Engineer: This site asks for two chemistries at once. One helix face offers small polar side chains, a lysine and an acid, and right beside it lies a nonpolar loop patch. What must a nanobody place where? The target is the enzyme 2-amino-4-hydroxy-6-hydroxymethyldihydropteridine pyrophosphokinase, from a Saprospiraceae bacterium. Here are the two sequences, each numbered by simple counting along the chain, not by an antibody scheme.

Target: MAIRKLFIGIGSNLGDRLHYLTSAKSQIELKFNAVPMCSSIYESEPWGFKEQEPFLNQVISVETELNPLKIWDLLFDIEKNLGRLRVLKFGPRTIDLDIILLGTMYFKNHSLTIPHPQMQRRRFVLEPLAELDCEIIHPLFSTSIKQLLIDCEDAGQITKYHHYEKQS

Starting nanobody: DVQLQASGGGSVQAGGSLRLSCVASQNISSFVDMGWYRQVPGSQRERVALILDGITYYAGSVEGRFTISRDNAKNSIYLQMNNLKPEDSAVYYCRALLYEFYWGQGTQVTVSS

In silico complex, binder last:
């Protein structure tokens, strides 16, 4: 089986957001038996209702020989283990794990599409992804992640998140 | 940031034992996980043992021979390595996860036939 670089989007805006992201990274390393490479954590303003907490988002990568359906099963299991909770439809959630890219693969069935079908519209995906490797060529758009980020119409503000307080 | 100091490497003959220690700069009870990894030149770093939520995990190649343990009072984890084999020769790294992955310096383990 060929080794491919898997890019996973991690997001949380409910509960202890940093703990959920960190626990997801631990579970991903364990389940994929691979040391992940991680982007910075980004914070974005909520869209929709003002009552929502801001999102924390991160992209990580691992090398894997697993096929798309096995990857999807593992990510689902991690979400389940972390007590995935969605309070409102389209609202806050404890943890989301999304497959962004798997090497140069295109895969689609009724439940799963790779590359993620909305990645080009999401600055909170493209920024951290570009941090890890801005030269990746999207297999459908035939353009680099760098160019997708330049062309991204998402006007939402995101900032790098600093989760620890020095000296305190 | 978190700083990790690994020690206890050395040379032993096959069948021998070594004990690795890793001391953290801060209270390890706050860490999501801690573990030991190893690397031979030209290969990826591989997980040897991990403590996560009080549960221990081992690579299949070391299960039954290696034991990871934690001493919160000393802010330390250990790797007891028994019945060592030449294929266990590697640089061993300790790693902690708090909000990012933090790595210690490597300590060399060499097992001769």

Analyst: Nothing here is measured: the poses are computed, and each variant's standing reflects how well a structure prediction model rates its interface. In the starting pose, the binder's F101 packs on the target's K25, P36 and C38, while its R95 and R47 form salt bridges with the target's E29. The binder's D33 also sits near E29, acid beside acid.

Engineer: The first round is V to T at position 32, in CDR1. V32 packs on the target's T22. What does the edit do?

Analyst: It brings a large predicted loss, and the starting design stays the incumbent. The model no longer settles on a trustworthy pose, so there are no new contacts to read and the cause stays open.

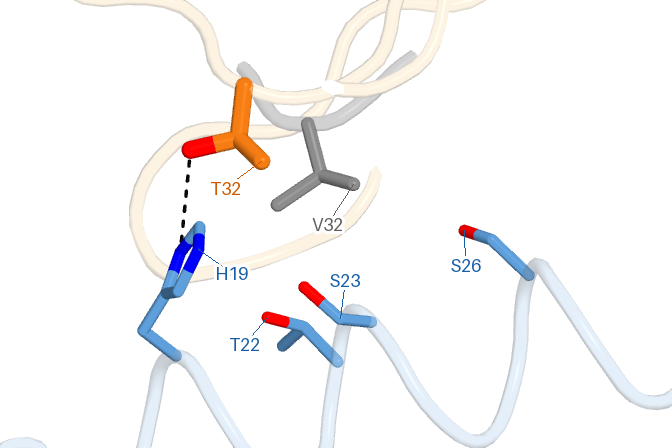
V32T in close-up, old side chain gray and new one orange, with the target's H19, T22, S23 and S26 in blue. Here and below, any dashes link polar atoms that lie close in one sampled model; a bond that most other predictions lack is treated as absent in the text.

Engineer: Next, two edits together: L to D at position 52 in CDR2, and E to D at position 100 in CDR3. L52 only grazes the target's S26, Q27 and L30; E100 packs on H163.

Analyst: The pair ranks far lower, and the incumbent stands. The pose is again unreliable. A charged group replacing a leucine near L30 is a plausible problem, but this round cannot separate the two edits.

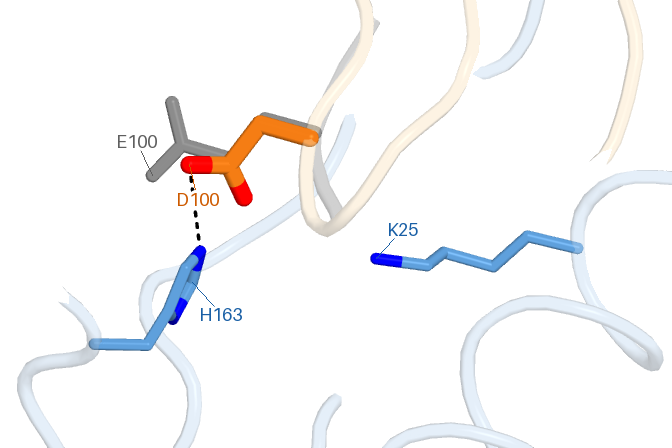
E100D in close-up, with the target's K25 and H163.

Engineer: Now V to T at position 32 returns, joined by D to M at position 33, also in CDR1. V32 packs on T22. D33 hydrogen-bonds to S26 but has E29's like charge nearby.

Analyst: Predicted affinity increases, and both edits are carried forward. T32 keeps the packing on T22, and M33 packs on S26 and E29. The likely reason is that an acid no longer faces E29. V32T fails without D33M, so the gain depends on M33 being there, though D33M is never tested alone.

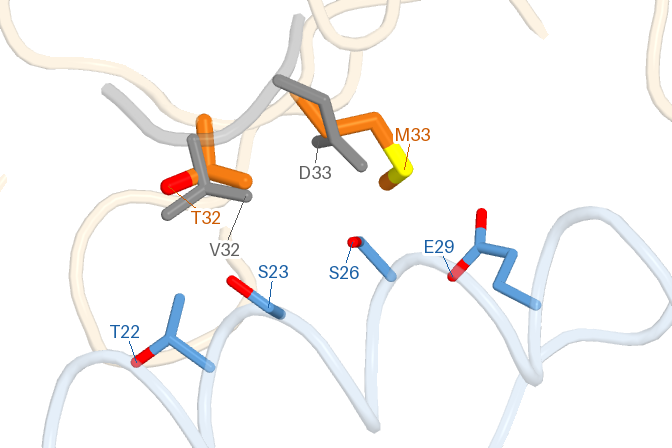
D33M and V32T in close-up, with the target's T22, S23, S26 and E29.

Engineer: With T32 and M33 in the incumbent, the next edit is L to D at position 98 in CDR3. L98 makes only slight contact with T22.

Analyst: The ranking holds about level, so the edit is not adopted. D98 touches T22 just as lightly. With so little contact at stake, even a swap from nonpolar to charged seems to matter little.

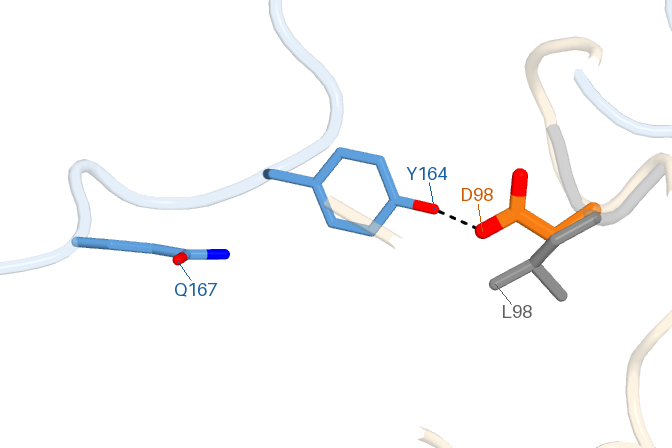
L98D in close-up, with the target's Y164 and Q167.

Engineer: Position 101, in CDR3, goes from F to Q. F101 packs on K25, P36 and C38.

Analyst: That is a large predicted loss, and F101 stays. No dependable pose remains. Glutamine is polar and lacks the aromatic ring, which probably suits P36 and C38 poorly.

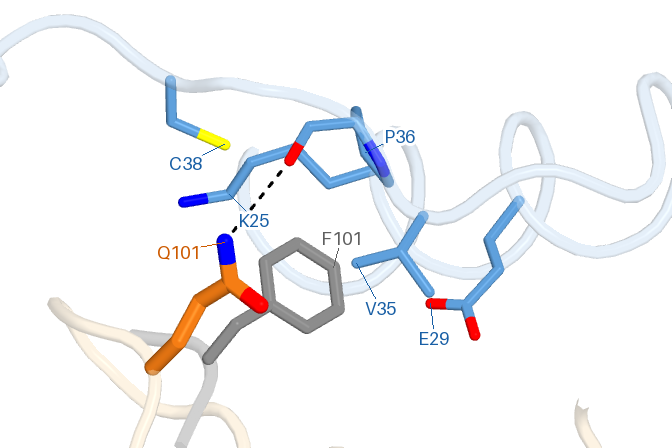
F101Q in close-up, with the target's K25, E29, V35, P36 and C38.

Engineer: The same position changes from F to K, alongside E to L at position 100. F101 has the packing just described; E100 now both hydrogen-bonds to H163 and packs on it.

Analyst: The double edit ranks far below the incumbent, which is unchanged. The predicted pose cannot be trusted. Lysine would bring a positive charge toward K25, a likely handicap, but E100L may contribute too.

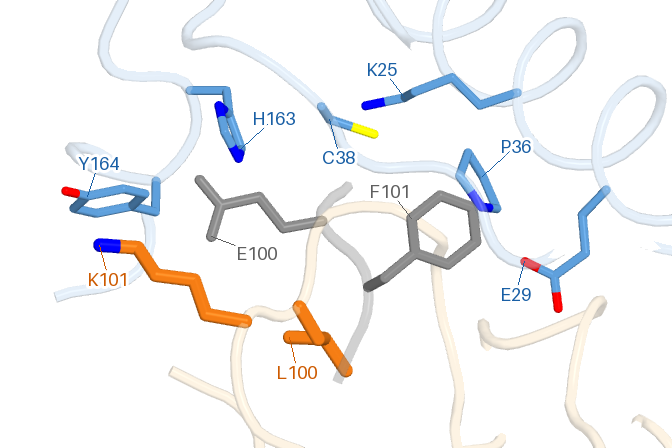
F101K and E100L laid onto the earlier design's pose, with the target's K25, E29, P36, C38, H163 and Y164.

Engineer: What about a nonpolar replacement? F to L at position 101 comes with D to A at position 53 in CDR2. F101 packs as before, while D53 has no steady contact with the target.

Analyst: Predicted affinity drops sharply, and neither edit is kept. The model again gives no firm pose. Leucine is nonpolar but not aromatic, so the missing ring may be the trouble, though D53A is not ruled out.

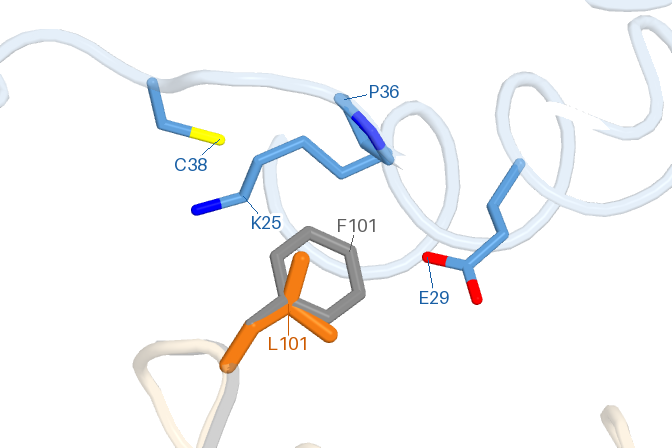
F101L laid onto the earlier design's pose, with the target's K25, E29, P36 and C38.

Engineer: Then an aromatic one: F to Y at position 101, alone. The old ring still packs on K25, P36 and C38.

Analyst: It ranks lower, a plain loss but not a collapse, and F101 remains. Y101 keeps all that packing, adds E29 to it, and hydrogen-bonds to E29 and to the backbone of K25. More contacts do not mean a better prediction here; the hydroxyl may put a polar group where a nonpolar ring fits better.

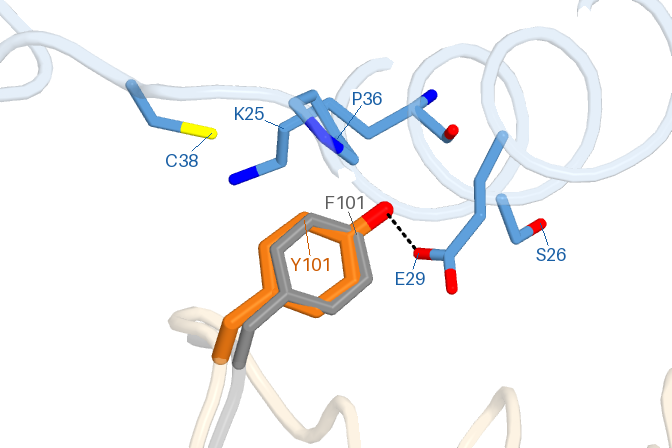
F101Y in close-up, with the target's K25, S26, E29, P36 and C38.

Engineer: Two edits follow: T to S at position 32 in CDR1, and Y to W at position 57 in CDR2. T32 packs on T22, and Y57 packs on L30.

Analyst: The result is a large predicted loss, with the incumbent retained. The pose is not reliable enough to interpret. Serine lacks threonine's methyl group and tryptophan is bulkier than tyrosine; either could be at fault.

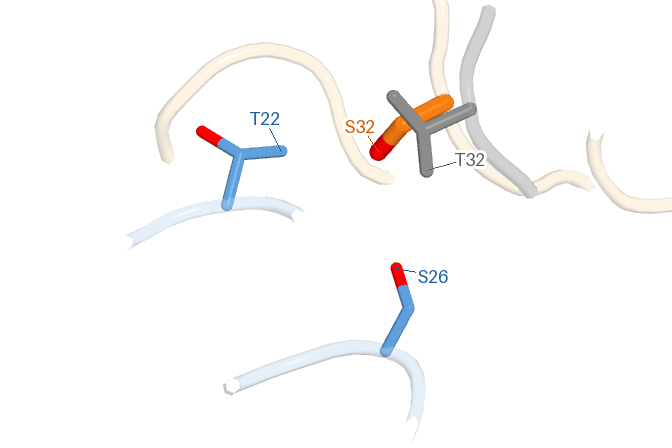
T32S in close-up, with the target's T22 and S26.

Engineer: E to D at position 100 now comes by itself. E100 hydrogen-bonds to H163 and packs on it.

Analyst: This one ranks higher, and D100 joins the incumbent. It keeps the hydrogen bond to H163 but loses the packing and sits near E165, a like charge. The contacts do not explain the gain. They do shift suspicion for the earlier paired loss toward L52D, although the background differs.

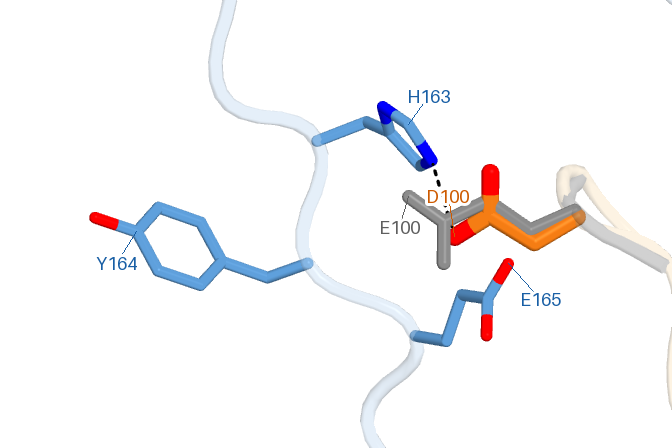
E100D in close-up, with the target's H163, Y164 and E165.

Engineer: With D100 in place, L to D at position 98 gets another try. L98 still only brushes T22.

Analyst: No real change is predicted, and L98 stays. D98 has no steady contact with the target. As before, a side chain this lightly engaged appears to have little influence.

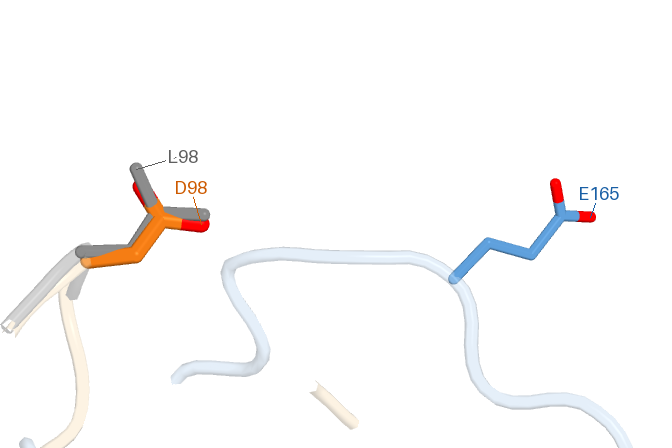
L98D in close-up, with the target's E165.

Engineer: Next come D to N at position 53 and T to A at position 56, both in CDR2. D53 makes faint contact with Q27, and T56 has no steady contact.

Analyst: The pair gives a predicted gain, and both edits are carried forward. Neither N53 nor A56 holds a steady contact, so the interface does not show why. Nor can the credit be divided between them.

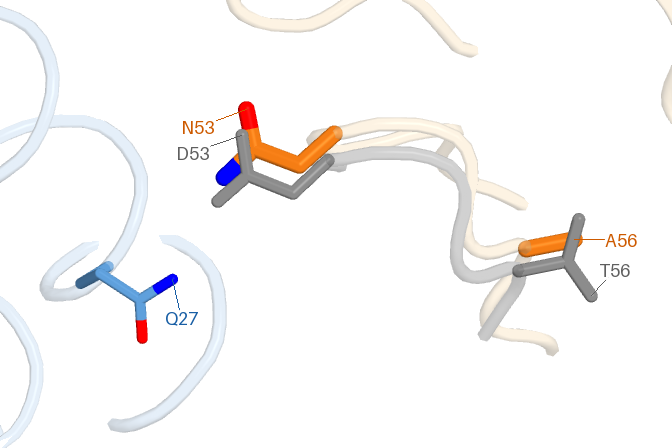
D53N and T56A in close-up, with the target's Q27.

Engineer: Position 30, in CDR1, goes from S to T. S30 lightly touches K166.

Analyst: It finishes about even with the incumbent, which is kept. T30 has no steady contact, and L98, Y99 and D100 all let go of E165. Since the ranking barely moves, those E165 contacts seem to count for little.

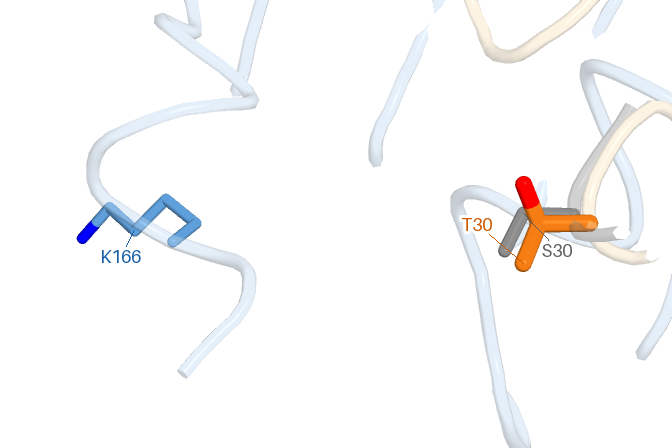
S30T in close-up, with the target's K166.

Engineer: Y to A at position 57, in CDR2, tests that position alone. Y57 packs on L30.

Analyst: Predicted affinity decreases greatly, so Y57 stays. A57 has no steady contact with the target, and L98, D100 and Y102 lose theirs with E165. The likeliest cause is the lost aromatic packing on L30.

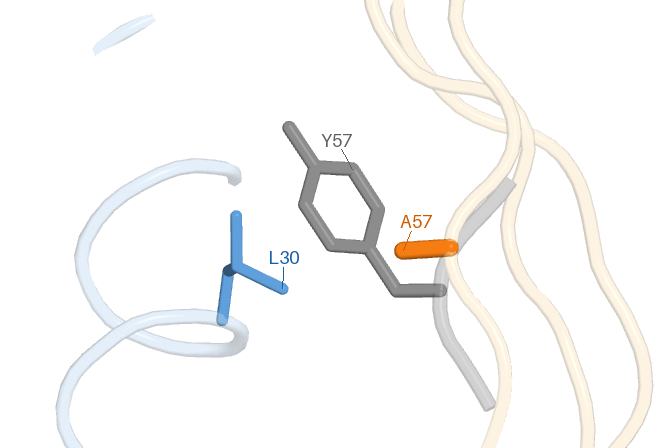
Y57A in close-up, with the target's L30.

Engineer: Y to F at position 57 keeps a ring, but it arrives with R to S at position 95 in CDR3. Y57 packs on L30; R95 packs on E29 and forms a salt bridge with it.

Analyst: Together they rank far lower, and the incumbent holds. F57 still packs on L30, while S95 hardly reaches E29. F101 gains packing on E29 and V35, yet that does not rescue the ranking. Losing the charged partner for E29 is a reasonable suspect, but Y57F is not cleared.

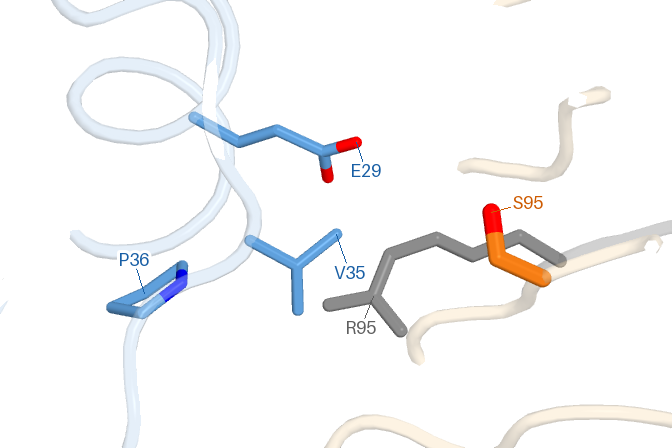
R95S in close-up, with the target's E29, V35 and P36.

Engineer: Position 95 then goes from R to H, with nothing else changed. R95 has the same packing and salt bridge to E29.

Analyst: A predicted gain follows, and H95 enters the incumbent. It hydrogen-bonds to E29 and packs on both E29 and V35. Histidine probably suits the spot because it offers a polar partner for the acid and a ring for the valine.

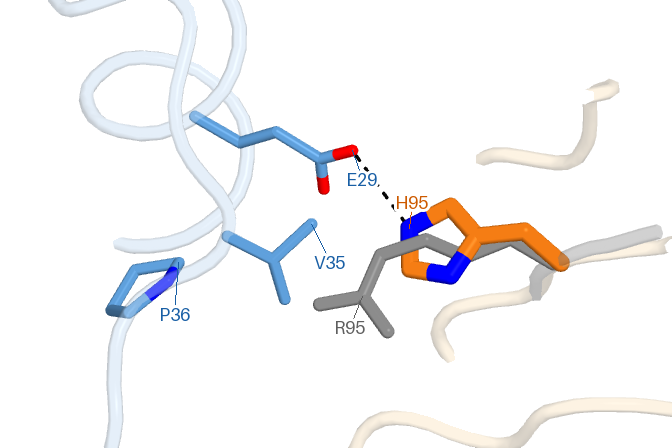
R95H in close-up, with the target's E29, V35 and P36.

Engineer: Which design is best overall, and how does it compare with the start?

Analyst: It is this incumbent, carrying V32T, D33M, D53N, T56A, R95H and E100D. It ranks far higher than the starting design, with a confident predicted interface.

Best design: DVQLQASGGGSVQAGGSLRLSCVASQNISSFTMMGWYRQVPGSQRERVALILNGIAYYAGSVEGRFTISRDNAKNSIYLQMNNLKPEDSAVYYCHALLYDFYWGQGTQVTVSS

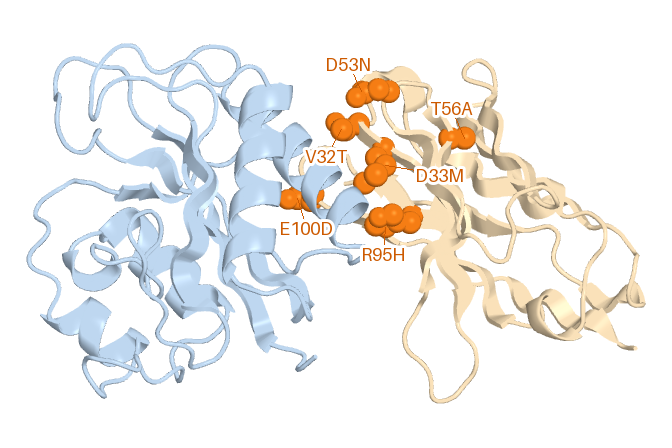
The whole final complex, target pale blue and binder pale orange, with side chains that differ from the start as orange spheres.

Engineer: So what does this target want from a binder?

Analyst: The predictions favor a phenylalanine at position 101, against K25, V35, P36 and C38. Tyrosine costs something even with extra hydrogen bonds, and glutamine costs far more; lysine and leucine also fail, each beside a second edit. Position 57 needs packing on L30: alanine fails alone, while phenylalanine and tryptophan are tested only in losing pairs.

Around E29, the predictions favor histidine at 95 and methionine rather than an acid at 33. Threonine at 32 works with M33 but not with D33. At 100, aspartate keeps the link to H163 and ranks above glutamate, for reasons the contacts leave unclear.

Engineer: And what should be avoided?

Analyst: Avoid polar or ringless side chains at 101, loss of the ring at 57, and probably an acid at 52, though that edit is never isolated. Positions 30 and 98 tolerate the changes tried. Y37, R47, L97, Y99 and W103 also line the predicted interface, but no round varies them, so their importance is inferred from contacts alone. Whether any of these designs truly binds remains unknown.